# Side-chain swaps in a minibinder against an ABM domain-containing protein

The starting design is an 84-residue, three-helix minibinder modelled against an ABM domain-containing protein. Every structure and binding outcome described here is a computational prediction, not a measurement.

Target sequence: MYAVTNRIKVQSGHGHEMEEVFGKRGGVENEPGFKSFELWRLDAEEDHEEYLVVTRWESKEDFKNWTQSDSFKQAHAGPPPSYILGPGQLANFDVKLTTEKS

Starting design: SFYFFSFGFQIALFMALQELEEPISKEKLEQIYENYLYIRRQVRRLRRELREKGEMSENFEKFYDFLEERLELVKEKIEEKLNQ

In silico complex, binder last:
Amino acid sequence: MYAVTNRIKVQSGHGHEMEEVFGKRGGVENEPGFKSFELWRLDAEEDHEEYLVVTRWESKEDFKNWTQSDSFKQAHAGPPPSYILGPGQLANFDVKLTTEKS
Amino acid sequence: SFYFFSFGFQIALFMALQELEEPISKEKLEQIYENYLYIRRQVRRLRRELREKGEMSENFEKFYDFLEERLELVKEKIEEKLNQ
């Protein structure tokens, strides 16, 4: 399993708008190998709000194929909302262990 | 969707840079180059449109400056592969 995170800073007071935009279905959930999407808000006091966009994929190849597809490129052609405070910080992970409540 | 914006281009460029750090086939290199050209056209179009409408903000300028920097890095890596 492969995980990709994007850490995004948001102007203070605009977190609900971020949550609404990212809560809408966009079709990525139908892509081959897509596993899950989560939006985490940093539980801290800062001069901004901060989110982690967490996606999980069956494989790195599935994620890569999606990022290079025409559907991906067309879905991302618009500007970001004005309350986004810059580019995200990306990280990629091979998920080595998972433990779930039995 | 959570990728409804030009953020997706940031992700696509990040993946391209990772692939370019490893041995790569001619076919894959051509795919990366075509995607690079597409993203570059969209970034330049979006910047122009926002400026013409008077809707460009400091945050948008920083975001698109970052994307332009990543595009230049991808271009440089592609050129290195073509010269080897």
């Amino acid at each position: 399993m492969y995980a990709v995170t994007n850490r995004i800073k948001v102007q203070s007071g605009h977190g609900h708008e971020m949550e609404e935009v990212f809560g809408k279905r966009g079709g990525v959930e139908n892509e081959p190998g897509f596993k899950s999407f989560e939006l985490w808000r940093l539980d801290a006091e800062e001069d901004h709000e901060e989110y982690l966009v967490v996606t999980r994929w069956e494989s790195k190849e599935d994620f890569k194929n999606w990022t290079q597809s025409d559907s991906f490129k067309q879905a991302h052609a618009g500007p970001p909302p004005s309350y986004i405070l810059g580019p995200g910080q990306l990280a990629n992970f091979d998920v080595k262990l998972t433990t779930e409540k039995s | 969707s959570f990728y409804f914006f030009s953020f997706g281009f940031q992700i696509a460029l990040f993946m391209a840079l990772q692939e370019l750090e490893e041995p790569i086939s001619k076919e894959k290199l051509e795919q990366i180059y075509e995607n690079y050209l597409y993203i570059r056209r969209q970034v330049r179009r979006l910047r122009r449109e926002l400026r013409e409408k008077g809707e460009m903000s400091e945050n948008f300028e920083k975001f698109y400056d970052f994307l332009e920097e990543r595009l230049e890095l991808v271009k440089e890596k592609i050129e290195e592969k073509l010269n080897q």

Helix 1 supplies most of the interface. Its F7, I11, F14 and M15 cover a largely hydrophobic surface that includes target I8, F63, I84 and L90, while its Q10 hydrogen-bonds to the backbone of target G88. Helix 2 passes target K73, and helix 3 lies along the target's proline-rich loop, around P80 to P87. Each variant is built on the best design so far and compared with it, and only improvements are carried forward.

## 1. S57->T

The predicted effect of S57->T is neutral. Neither side chain holds a steady contact with the target from this binder loop, so the added methyl group appears to have little to act on.

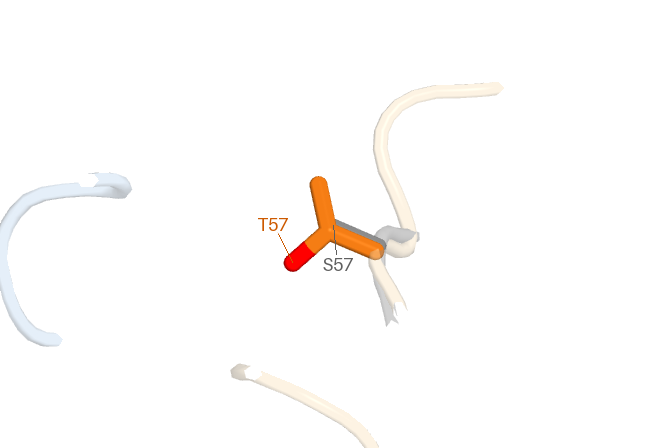
Binder S57->T, with the old side chain gray and the new one orange; target residues, blue in the close-ups, are too distant to appear here. Dashes in these pictures mark polar contacts in a single prediction; some don't hold up in repeat predictions, and the text doesn't count them.

## 2. F63->Y

With F63->Y in helix 3, the design is predicted to bind about as well as before. Both rings rest against target P80 and P87, and tyrosine also reaches G86. The shared stacking on proline probably matters more than the hydroxyl.

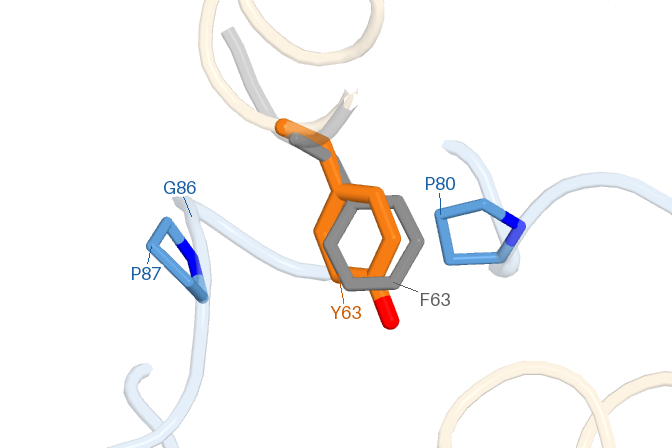
Binder F63->Y beside target P80, G86 and P87.

## 3. K28->R

Swapping K28->R in helix 2 leaves predicted binding essentially unchanged. Lysine places a positive charge near target K64, and arginine preserves that pairing of like charges.

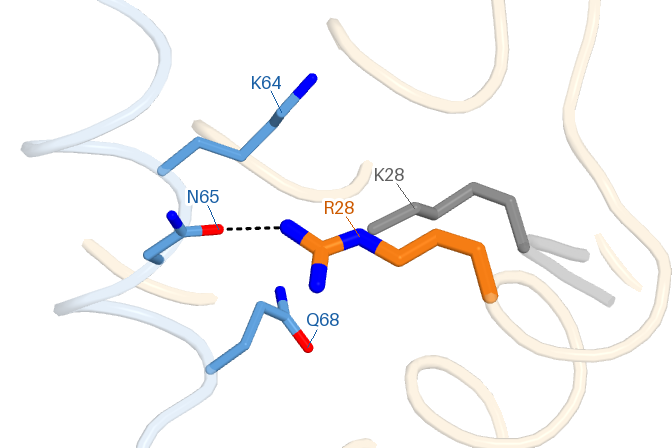
Binder K28->R with target K64, N65 and Q68.

## 4. S1->V, F7->I and Q18->M

The variant combining S1->V, F7->I and Q18->M is predicted to bind worse. In helix 1, F7 fits against target I8 and I84, whereas the smaller isoleucine only grazes N6 and I8. Binder positions 1 and 18 make little contact before or after. Loss of the aromatic ring is thus the likeliest cause, although the swaps are not separated.

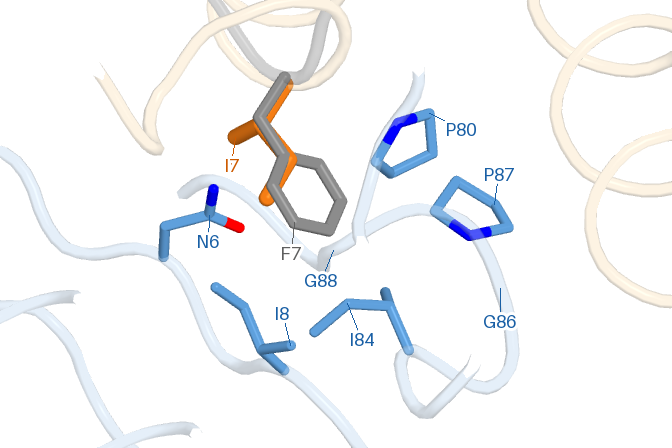
Binder F7->I among target N6, I8, P80, I84 and G86 to G88.

## 5. M15->K

M15->K has a strongly negative predicted effect. The helix 1 methionine lies against target F63 and K64. With lysine, the binder cannot be placed reliably, so its new contacts are unknown. Plausibly, a positive charge is poorly tolerated between an aromatic ring and another lysine.

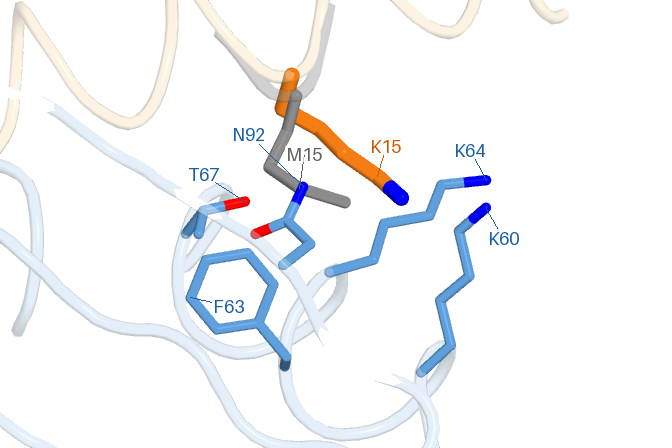
Binder M15->K with target K60, F63, K64, T67 and N92.

## 6. F2->Y, F9->D and Y64->A

Together, F2->Y, F9->D and Y64->A make little difference to predicted binding. Aspartate gives up the helix 1 contacts of F9 with target H76 and A77, alanine loses a faint helix 3 contact with target P79 and P80, and binder position 2 stays peripheral. Small gains elsewhere, such as binder I11 meeting target F72, may compensate.

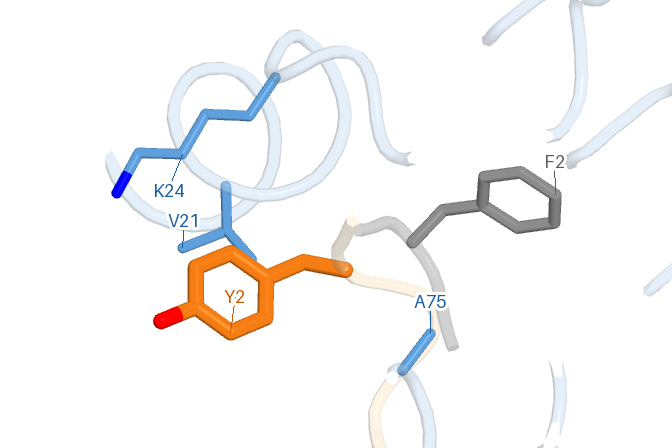
Binder F2->Y near target V21, K24 and A75, with the old binder superimposed on the new pose.

## 7. F2->L, Y3->G and E19->D

The predicted effect of F2->L, Y3->G and E19->D is neutral. Leucine, like F2, only skims the target, and glycine removes the ring that leans on target W66. Further along helix 1, aspartate keeps the salt bridge to target K64 but loses the hydrogen bond to Q68. The contacts do not show why these losses cost so little.

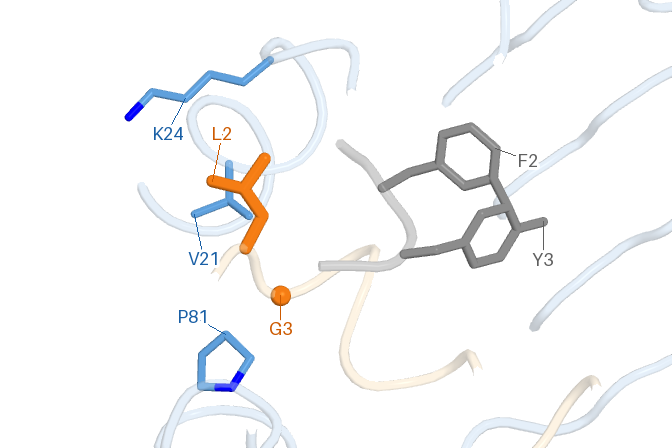
Binder F2->L and Y3->G near target V21, K24 and P81, with the old binder superimposed on the new pose.

## 8. F60->R

With F60->R, the design is predicted to bind far better. The helix 3 phenylalanine lies across target P80, P81 and S82. Arginine keeps the S82 contact and donates a hydrogen bond to the P80 backbone. A proline-rich loop offers carbonyl oxygens but few donors of its own, which may explain why a long side chain with a donating tip suits it.

Nearby, binder N59, F63 and Y64 gain contacts with target I84, G86 and P79, respectively, and binder K28 no longer sits close to target K64. This variant replaces the starting design as the best design so far.

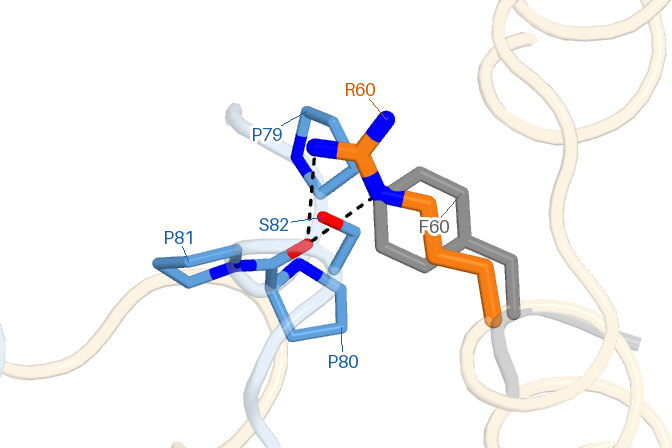
Binder F60->R against target P79, P80, P81 and S82.

## 9. F14->L, R60->N and Y64->F

Combining F14->L, R60->N and Y64->F has a negative predicted effect. Leucine still meets target L90 from helix 1. In helix 3, asparagine keeps the hydrogen bond to target P80 but loses S82, and phenylalanine keeps P80 but loses P79. Binder S6 also loses its hydrogen bond to target G78. A looser hold on the loop may contribute, but no single swap can be blamed, and R60 stays.

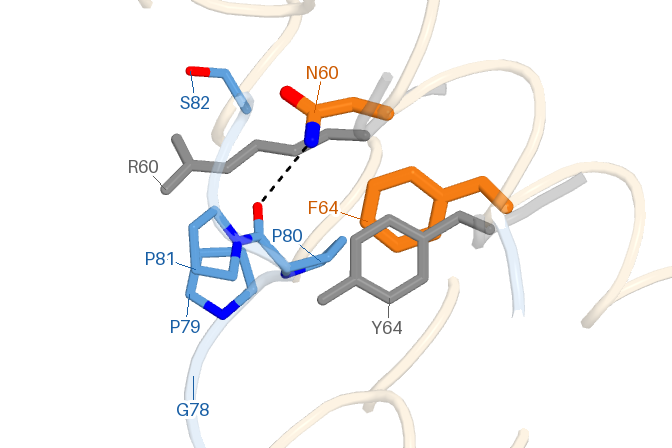
Binder R60->N and Y64->F along target G78 to S82.

## 10. F5->T

F5->T is predicted to bind neither better nor worse. Early in helix 1, phenylalanine contacts target V21 and P79 to P81, while threonine only brushes H76 to G78. Binder F2 settles against target F22 and V53, perhaps offsetting the loss. The swap is not kept here.

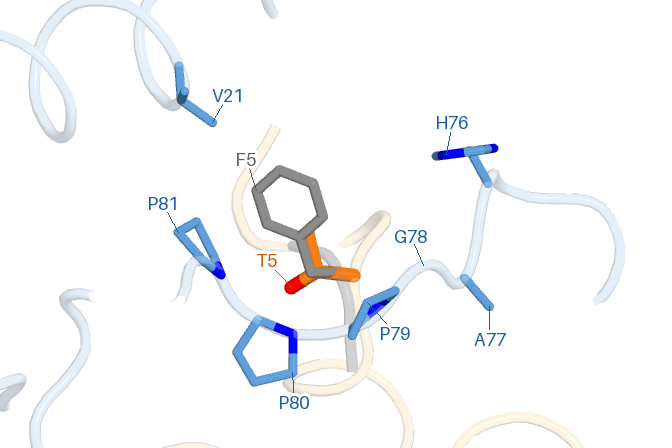
Binder F5->T with target V21 and H76 to P81.

## 11. F4->G

Predicted binding holds level with F4->G. Removing this helix 1 ring sacrifices packing against target W66 and H76. However, binder F2 gains target F37 and binder Y3 hydrogen-bonds to target T55, suggesting that the binder's N-terminal end can rearrange to compensate.

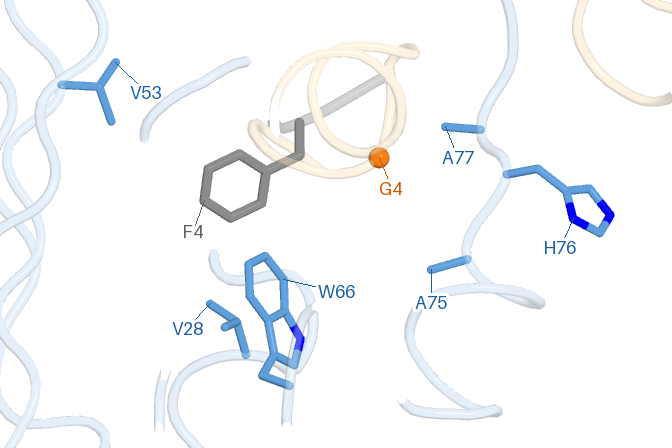
Binder F4->G with target V28, V53, W66 and A75 to A77.

## 12. Y3->M

For Y3->M, the predicted effect is also neutral. Tyrosine contacts target F22 and G26, and methionine contacts V21 instead, apparently an even trade at the start of helix 1.

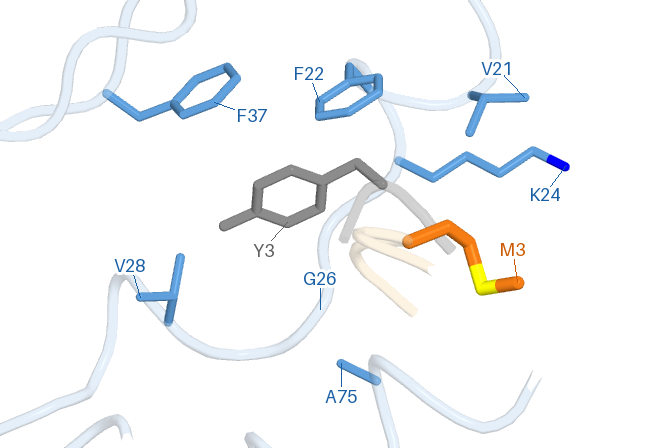
Binder Y3->M among target residues including V21, F22, G26 and F37.

## 13. N59->G

The N59->G variant is predicted to bind better. In helix 3, asparagine hydrogen-bonds to the backbone of target S82 and presses against I84 and L85, whereas glycine makes only light contact. Binder S57 now bonds to that S82 backbone, and binder F63 trades target G86 for I84. Removing the side chain may let its neighbours fit the loop more closely. G59 joins R60 in the best design so far.

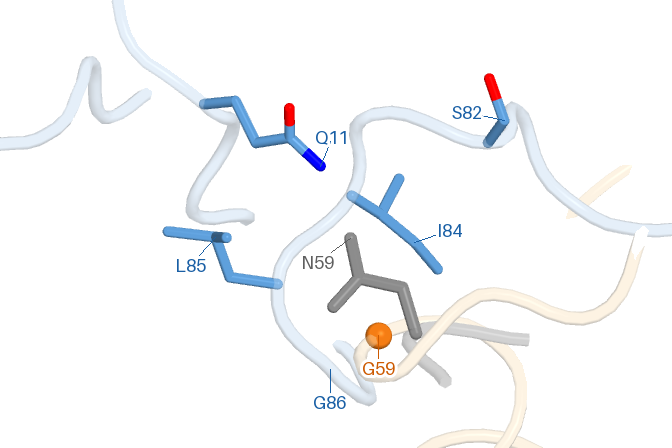
Binder N59->G with target Q11, S82, I84, L85 and G86.

## 14. F2->N, F5->T and Y38->E

The joint predicted effect of F2->N, F5->T and Y38->E is positive. Binder position 2, in the N-terminal loop, moves from target F22 to K24. Binder F5 by now only grazes target A75, while threonine sits against H76 and forms a main-chain hydrogen bond with the G78 backbone. In helix 2, glutamate drops a marginal contact with target K73.

Binder Y3 also gains a hydrogen bond to target N6 and packing against I8 and F37, although binder E19 loses its salt bridge. A less bulky N-terminal end may seat helix 1 better. F5->T alone is neutral in an earlier background, so the credit stays with the combination, and all three swaps are carried forward.

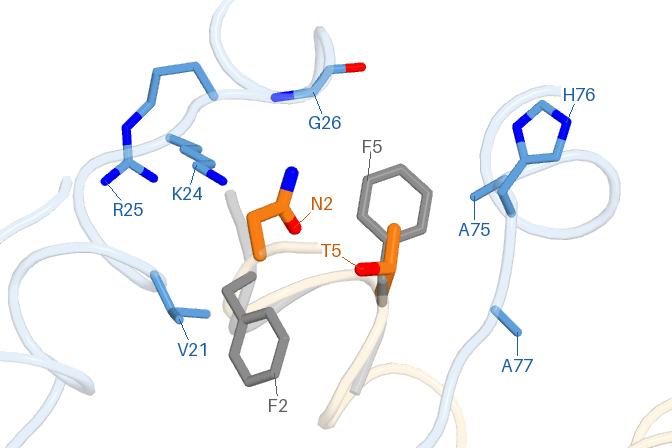
Binder F2->N and F5->T with target V21, K24 to G26 and A75 to A77.

## 15. Q10->L

With Q10->L, the design is predicted to bind far worse. The helix 1 glutamine hydrogen-bonds to the backbone of target G88 and fits against G88 and L90. Leucine cannot form that bond and contacts target P87 instead, while binder Y3 loses its bond to target N6. Glutamine thus appears to be a polar anchor within a mostly hydrophobic face.

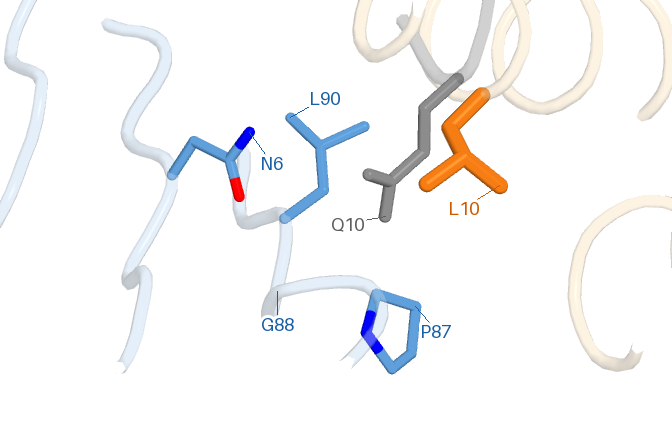
Binder Q10->L with target N6, P87, G88 and L90.

## 16. F14->L

On its own, F14->L has a negative predicted effect. The helix 1 phenylalanine spans L90, A91 and N92 on a target strand, but leucine reaches only L90. Binder T5 also loses its backbone bond to target G78. A broad ring probably covers this strand better, and the same swap may account for part of the loss in variant 9.

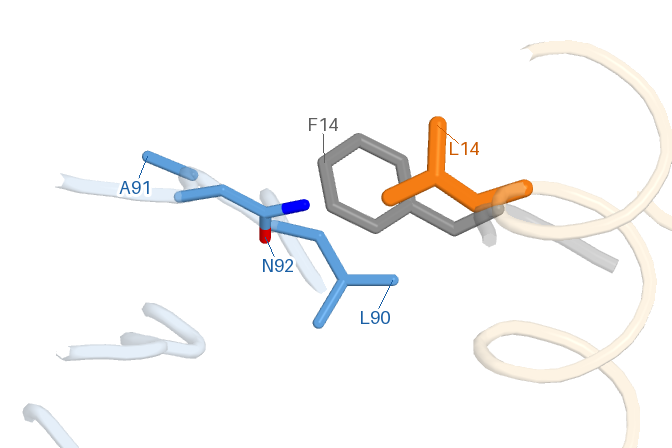
Binder F14->L against target L90, A91 and N92.

## What the predictions favour

The best design overall is variant 14, which carries F2->N, F5->T, Y38->E, N59->G and F60->R. Its interface is modelled with confidence, and it is predicted to bind far better than the starting design.

Final design: SNYFTSFGFQIALFMALQELEEPISKEKLEQIYENYLEIRRQVRRLRRELREKGEMSEGREKFYDFLEERLELVKEKIEEKLNQ

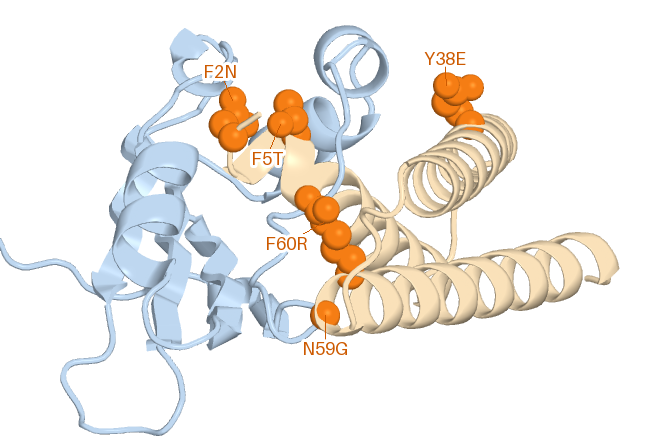
The final complex, with the target pale blue, the binder pale orange and the side chains that differ from the start as orange spheres.

The predictions favour a largely hydrophobic helix 1 with a polar anchor. That means glutamine at binder position 10 for the backbone of target G88, an aromatic ring at 14 over target L90 to N92, and an uncharged side chain such as methionine at 15 beside target F63 and K64. Phenylalanine at 7 probably belongs here too. Binder positions 2 to 5 are more tolerant, and small polar residues at 2 and 5 are favoured in combination with E38.

Along the target's proline-rich loop, the predictions favour arginine at binder position 60 to reach both the P80 backbone and S82, and glycine at 59, with phenylalanine or tyrosine serving equally at 63. The swaps to avoid are those that remove the hydrogen-bonding group at 10, put a positive charge at 15, or replace the ring at 14, and probably at 7, with a smaller aliphatic side chain.